Side-chain replacements in a minibinder for a Methyloceanibacter SPOR domain-containing protein

The binder covers a mostly helical surface on its target, a SPOR domain-containing protein from Methyloceanibacter. Alanines and leucines make up much of this patch, alongside prolines and a few charged side chains.

Target sequence: MAEPATETEETQEPAEIAALDPVTLPPAANDGSTRYGIEIGSVAKRDELRPLWREYLTKHAALVAGLQPRRVRAPDNRWRLIAGPFANAQDAEGACSLFKRAERPCAATVYAGDAL

Starting binder, 94 residues with four helices: MEKSLDELYEELIDIILKLFDLASDESYEIFLEWAEKNVYSPGLSYIENFMAIRLKFLEERFEKHPDEFSEEMKKLYEEMQKVKKEIIEYLKSR

A model of the two together, with the target as the first chain:
Amino acid sequence: MAEPATETEETQEPAEIAALDPVTLPPAANDGSTRYGIEIGSVAKRDELRPLWREYLTKHAALVAGLQPRRVRAPDNRWRLIAGPFANAQDAEGACSLFKRAERPCAATVYAGDAL
Amino acid sequence: MEKSLDELYEELIDIILKLFDLASDESYEIFLEWAEKNVYSPGLSYIENFMAIRLKFLEERFEKHPDEFSEEMKKLYEEMQKVKKEIIEYLKSR
């Protein structure tokens, strides 16, 4: 009598090895569900957002690599730069701790708005 | 005074950020392009992915272009490798 092979359910990748090597996976897809983001800047005019993001790419690549920018209009007529997505609030707060450690502004928020 | 995993992660992050601060503008462009092919795993926290991706990039750059690392950067690179080994040992000892 052959016993069925039981696949180990919900096997997580070993954290210690994967934490030290990159894993090629796509970021979370925008499927209409709410995702988390980080607000990393605020500017007076909409057309200042792309130069701000460009500055992050050229001077703060360590912080922003792998993140995608979005724009959100604030009630005070300012524009906010949102980066993401993050799977959960804890990841967004983790990213903010890294930004603040590098003396850059950061607040966890909803990954909302339009593609930059 | 044994370091926790969180303290080791903080030390590694600080060293990585300092190395990127000292890197040239050309290194940033190379990193951004490289990082498009190296995304974080959904099975790891953002901080863990952040460290792993940047650590691998810096290791590849040092192996291929050690002359691009200043004296200060080489000292930080040595500290980075020491902290990495401490993290690996911590994780294996659990």

Nothing here is measured in a lab: every structure and every outcome comes from a computational prediction. Each mutant is compared with the reference, meaning the best design so far. Replacements are always in the binder, and target residues are marked as such.

1. Q: What does F20H/P42K do, given that Phe20 rests on target Ala62 and loop residue Pro42 has no lasting contact? A: It scores far below the reference. His20 still meets Ala62 and Lys42 stays free, but the binder shifts. A polar ring may suit the alanine poorly, or the loop may need proline's rigidity.

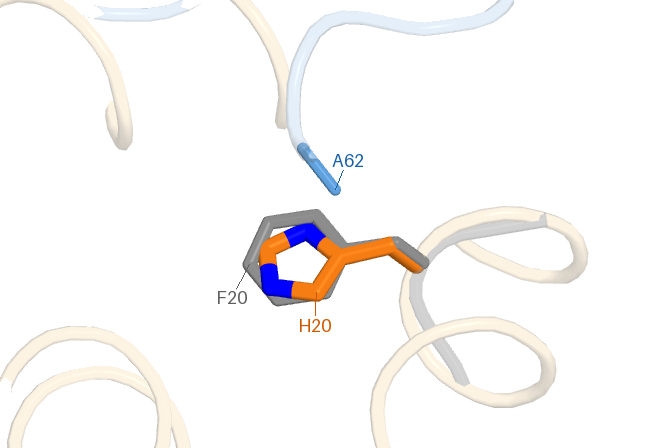
F20H beside target Ala62, with the old side chain in gray overlaid on the new pose, the new one in orange and the target in blue. The close-ups each come from a single predicted structure, whose polar contacts are dashed; the discussion ignores those that don't recur across predictions.

2. Q: Leu44 grazes target Ala18 and Ala19, while Tyr46 lies against target Phe86, Asp91, Ala95 and Leu98. How does L44I/Y46W fare? A: It is predicted to weaken binding greatly. Ile44 loses touch, and Trp46 keeps the tyrosine's partners in a shifted pose. The larger ring may fit awkwardly, though the contacts do not explain the drop.

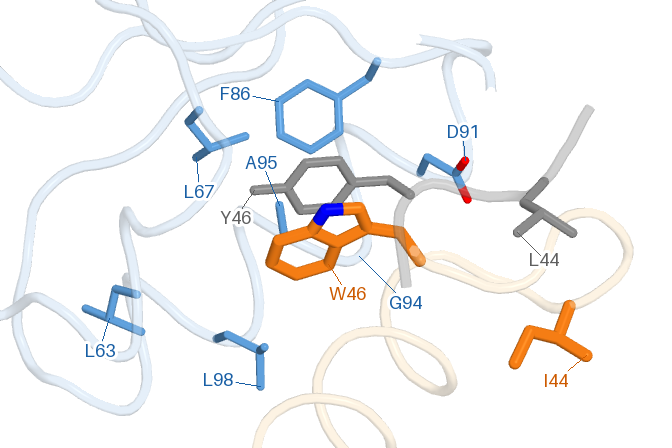
L44I/Y46W with target residues including Phe86, Asp91, Ala95 and Leu98.

3. Q: What about D14N/F31Y, where Asp14 forms a salt bridge with target Arg101 and Phe31 covers target Ala61 and Ala65? A: The pair is computed to be highly unfavorable. Asn14 keeps only a hydrogen bond to Arg101, and Tyr31 leaves the alanines. Either the lost charge or a hydroxyl on a nonpolar patch could be responsible.

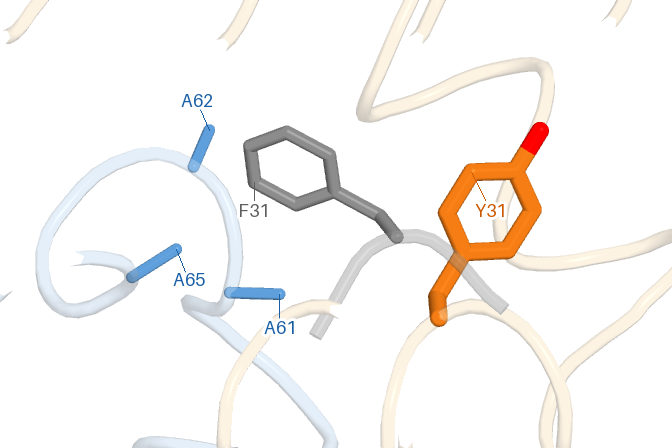
F31Y with target Ala61, Ala62 and Ala65.

4. Q: In helix 3, Arg54 hydrogen-bonds to the backbone of target Ala62, and Leu55 brushes target Leu20. What follows from R54N/L55V? A: This mutant ranks far worse. Asn54 hardly reaches Ala62, and Val55 makes no stable contact. Asparagine is probably too short to keep arginine's bond.

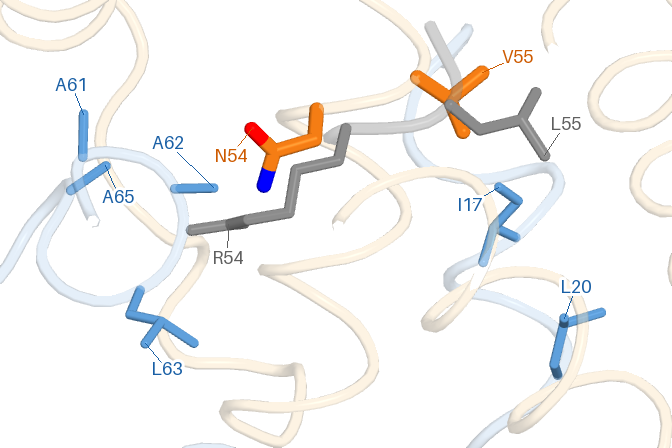
R54N/L55V with target residues including Leu20 and Ala62.

5. Q: How does R54E/I88T do, altering the same arginine along with Ile88, which leans on target Leu20 from helix 4? A: It is predicted to be strongly deleterious. Glu54 touches target Ala62 without the hydrogen bond, and Thr88 loses Leu20. Glutamate cannot donate to a backbone carbonyl, which may explain part of the loss.

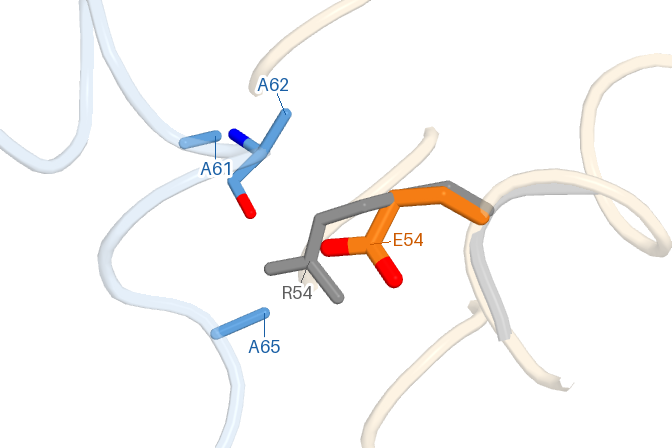
R54E near target Ala61, Ala62 and Ala65, with the old binder overlaid on the new pose.

6. Q: Glu48 has no regular target partner. What happens when it changes together with Arg54 in E48F/R54D? A: The mutant scores far below the reference. It cannot be placed reliably on the target, so its contacts are unknown. Losing arginine's backbone bond is again a plausible cause.

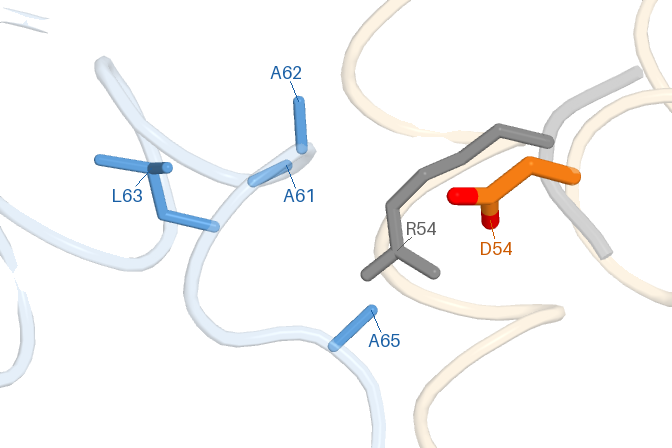
R54D overlaid on the earlier pose, near target Ala61, Ala62, Leu63 and Ala65.

7. Q: Glu10 in helix 1 forms a salt bridge with target Arg101, and Ile47 in helix 3 sits on target Gly94. What does E10G/I47V do? A: It is predicted to be beneficial and becomes the reference. The binder shifts, Gly10 bonds to Arg101 through its own backbone, and Val47 reaches target Leu98 as well as Gly94. Smaller side chains may let the helices settle closer, though neither replacement is tested alone.

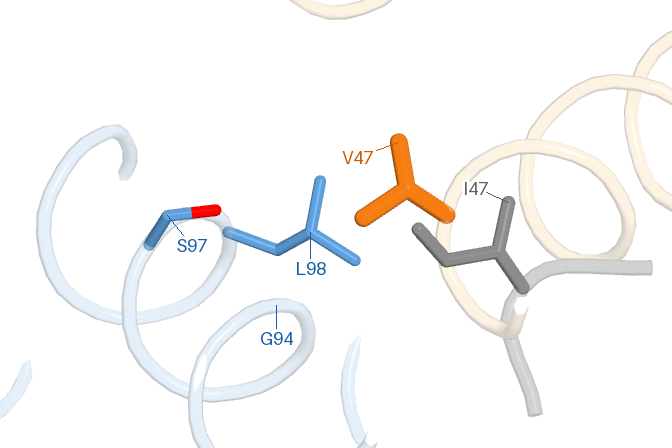
I47V with target Gly94, Ser97 and Leu98.

8. Q: What comes of L17M/Y46K, when Leu17 skims target Ala62, Leu63, Leu98, Arg101 and Ala102, and Tyr46 lies by target Phe86? A: It ranks far worse, and no dependable pose emerges. Lysine probably cannot stand in for an aromatic ring on this largely nonpolar patch.

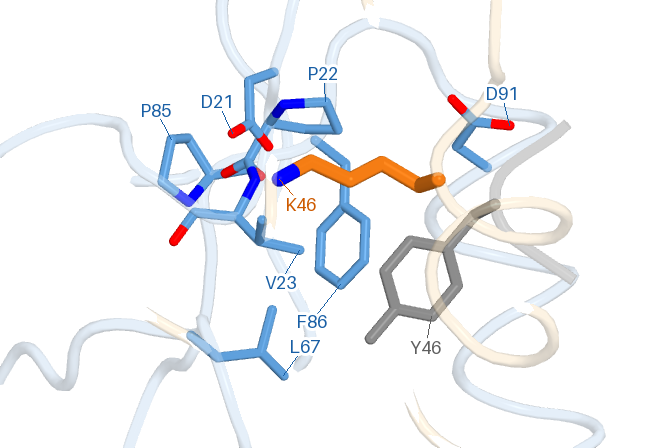
Y46K overlaid on the earlier pose, with target residues including Leu67, Phe86 and Asp91.

9. Q: Glu36 makes no lasting contact, and Arg54 still bonds to target Ala62. How does E36K/R54N compare? A: It is computed to be unfavorable. Lys36 stays free, and Asn54 only grazes Ala62. As in mutant 4, the missing hydrogen bond is the likely cost.

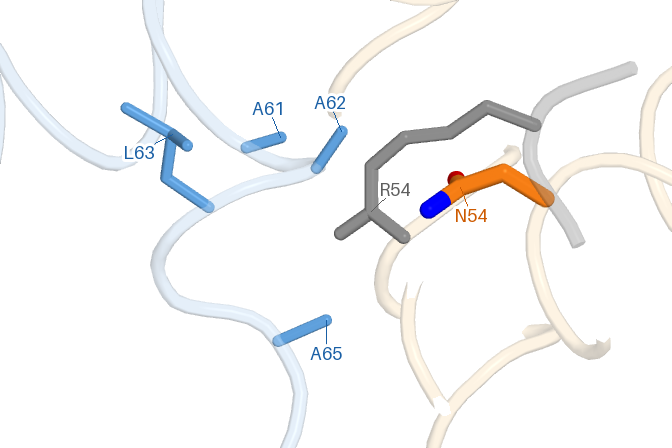
R54N with target Ala61, Ala62, Leu63 and Ala65.

10. Q: What about L17Q/Y46K, which alters the lightly engaged Leu17 and the tyrosine lying against target Phe86 and Leu98? A: It is predicted to weaken binding sharply. The pose is uncertain here too. Lys46, shared with mutant 8, is the main suspect, although position 17 changes in both.

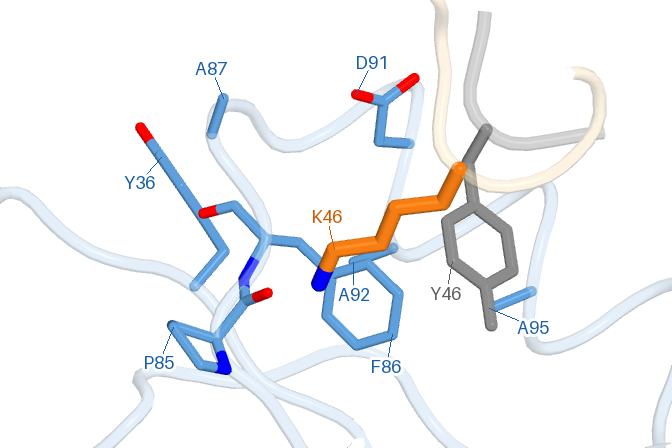
Y46K overlaid on the earlier pose, with target residues including Phe86, Asp91 and Ala95.

11. Q: Asp25 just reaches target Thr58, and Phe50 spans target Ala62 and Leu98. What is the effect of D25E/F50W? A: The mutant scores above the reference and replaces it. Glu25 remains marginal, while Trp50 keeps both partners and hydrogen-bonds to the Ala62 backbone. Binder Leu17 also settles against target Arg101 and Ala102. The indole NH, which phenylalanine lacks, plausibly contributes.

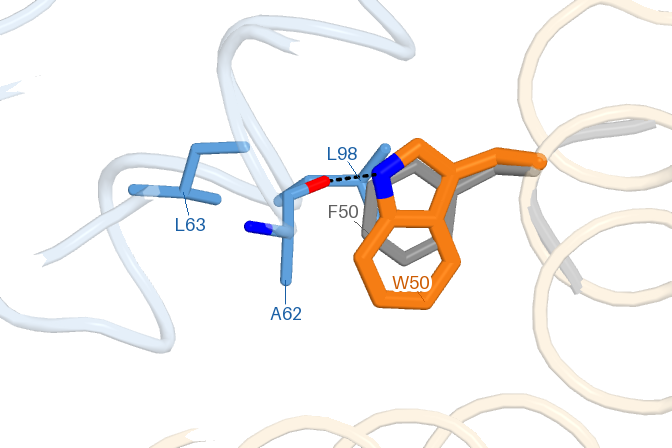
F50W near target Ala62, Leu63 and Leu98, with the old binder overlaid on the new pose.

12. Q: Loop residue Tyr40 has no stable partner, whereas Tyr46 now also touches target Leu67. How does Y40K/Y46N fare? A: It is predicted to be severely deleterious, with no trustworthy placement on the target. Asparagine is probably too small and polar to fill the tyrosine's site.

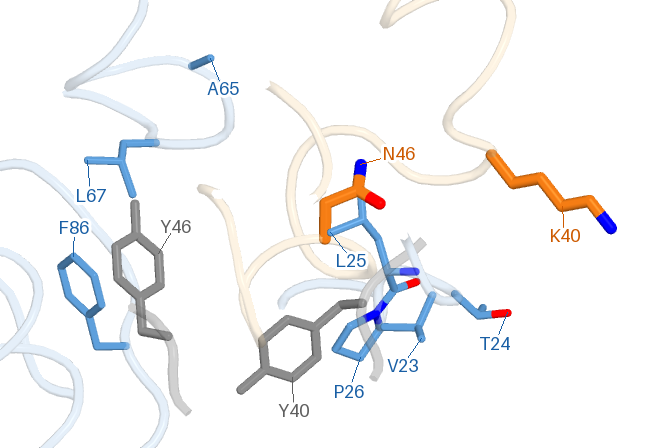
Y40K/Y46N overlaid on the earlier pose, with target residues including Leu25, Leu67 and Phe86.

13. Q: What does L17Y/A52S do, with Leu17 against target Arg101 and Ala102, and Ala52 against target Leu20? A: It ranks worse. Tyr17 adds contact with target Leu63 and a bond to the backbone of target Leu98, but Ser52 loses Leu20. That loss, or the shift in pose, may outweigh the new contacts.

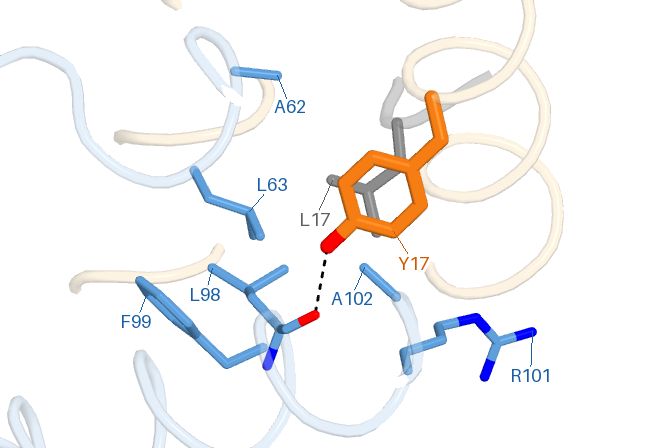
L17Y with target residues including Leu63, Leu98, Arg101 and Ala102.

14. Q: Ala35 lightly touches target Ala65, as Val39 does target Pro22. What results from A35F/V39Y? A: The pair is predicted to be neutral and is not kept. Phe35 lies on target Ala65 and Gly66, and Tyr39 brushes target Val23. Extra bulk here seems to add little.

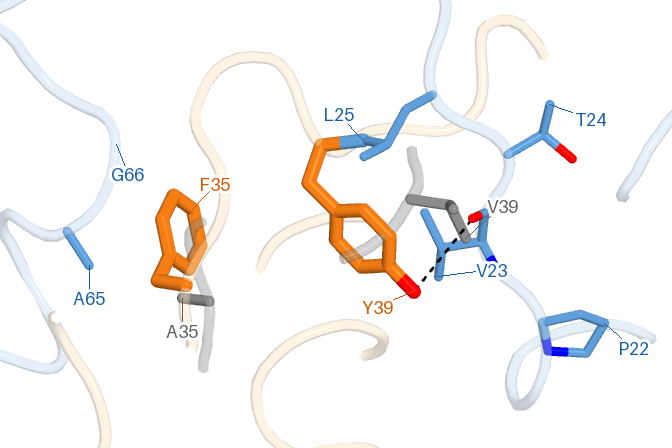
A35F/V39Y with target residues including Val23, Ala65 and Gly66.

15. Q: Met1 is free of the target, and Tyr28 in helix 2 covers target Thr58, Lys59 and Ala61. How does M1S/Y28H do? A: It is predicted to strengthen binding, and both replacements carry forward. His28 keeps those contacts and adds hydrogen bonds to the backbones of Thr58 and Ala61. Since Ser1 has no partner, the compact, polar histidine ring is the likelier cause.

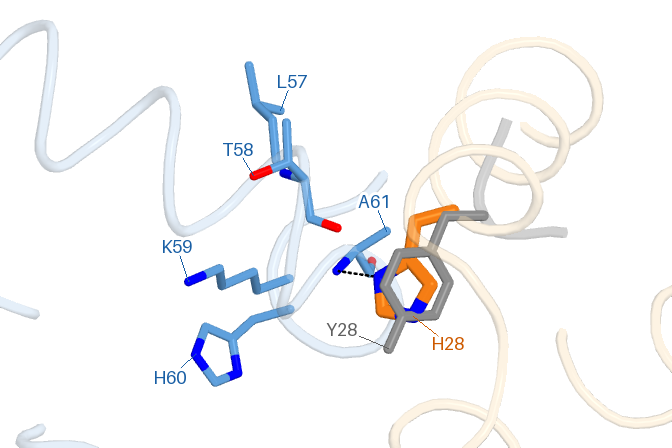
Y28H with target Leu57 through Ala61.

16. Q: What about P42L/R94G, where Pro42 grazes target Leu25 and the terminal Arg94 has no lasting contact? A: It scores about level with the reference, which stays. Neither new residue engages the target. Binder Ala52 and Lys56 lose target Leu20 and Pro22, respectively, so those contacts may be dispensable.

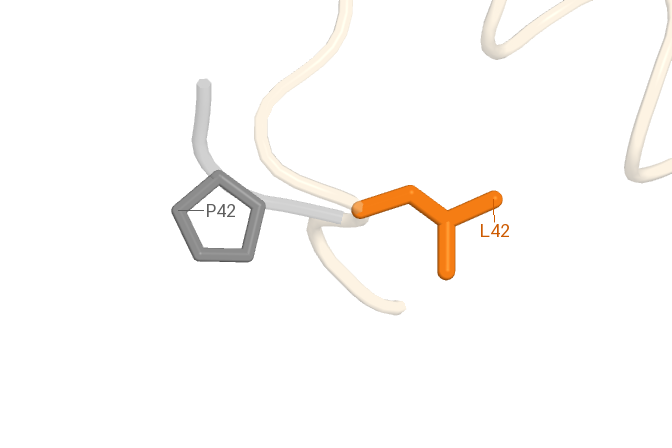
P42L with the old binder overlaid on the new pose and no target residue near enough to draw.

17. Q: Leu5 has no target partner, and Leu44 now rests on target Ala19. What does L5E/L44I change? A: It ranks about the same and is set aside. Neither Glu5 nor Ile44 holds a contact. Tolerance of L44I here suggests that Y46W causes the drop in mutant 2, although the backgrounds differ.

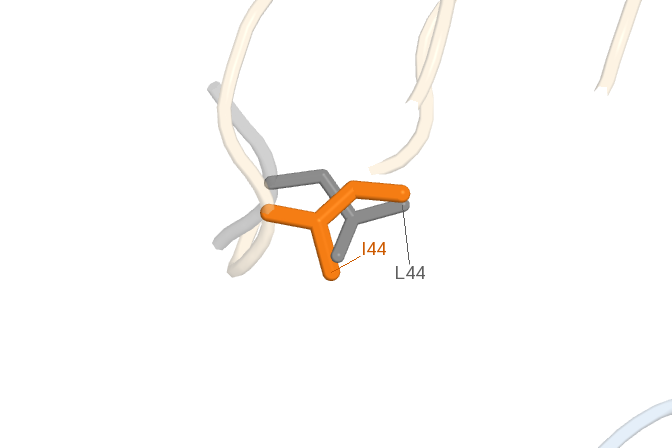
L44I with the old binder overlaid on the new pose and no target residue within drawing range.

The best design overall is mutant 15, carrying M1S/E10G/D25E/Y28H/I47V/F50W. It ranks far better than the start, and its interface is predicted with confidence.

Final sequence: SEKSLDELYGELIDIILKLFDLASEESHEIFLEWAEKNVYSPGLSYVENWMAIRLKFLEERFEKHPDEFSEEMKKLYEEMQKVKKEIIEYLKSR

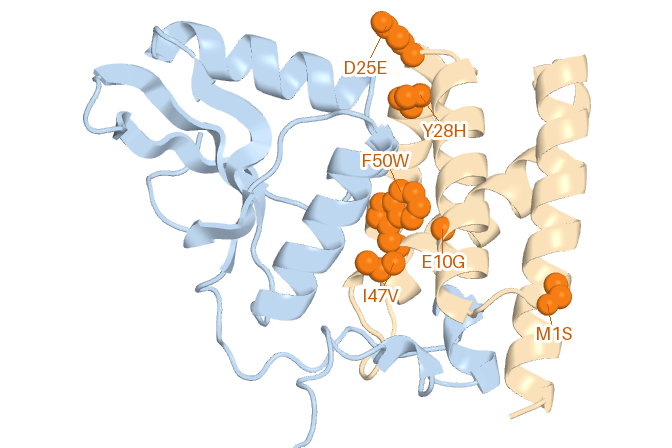
The final complex, with the target in pale blue, the binder in pale orange and the side chains that differ from the start as orange spheres.

Against this target, the predictions favor nonpolar packing combined with hydrogen bonds to the target's backbone. Binder helix 3 appears central: Tyr46 lies among target Leu67, Phe86, Asp91, Ala95 and Leu98, the small Val47 meets target Gly94, and the donors Trp50 and Arg54 both reach the backbone of target Ala62. In helix 2, they favor a hydrogen-bonding His28 by target Thr58 and Ala61, with nonpolar Phe31 and Leu32 over the nearby alanines. In helix 1, Gly10, acidic Asp14 and aliphatic Ile13 and Leu17 surround target Arg101.

The predictions disfavor tryptophan, lysine or asparagine at binder position 46 and shorter or acidic residues at 54. More tentatively, they disfavor polar rings at 17, 20 and 31 and loss of the charge at 14. Because replacements always come in pairs, each preference at a single position remains an inference.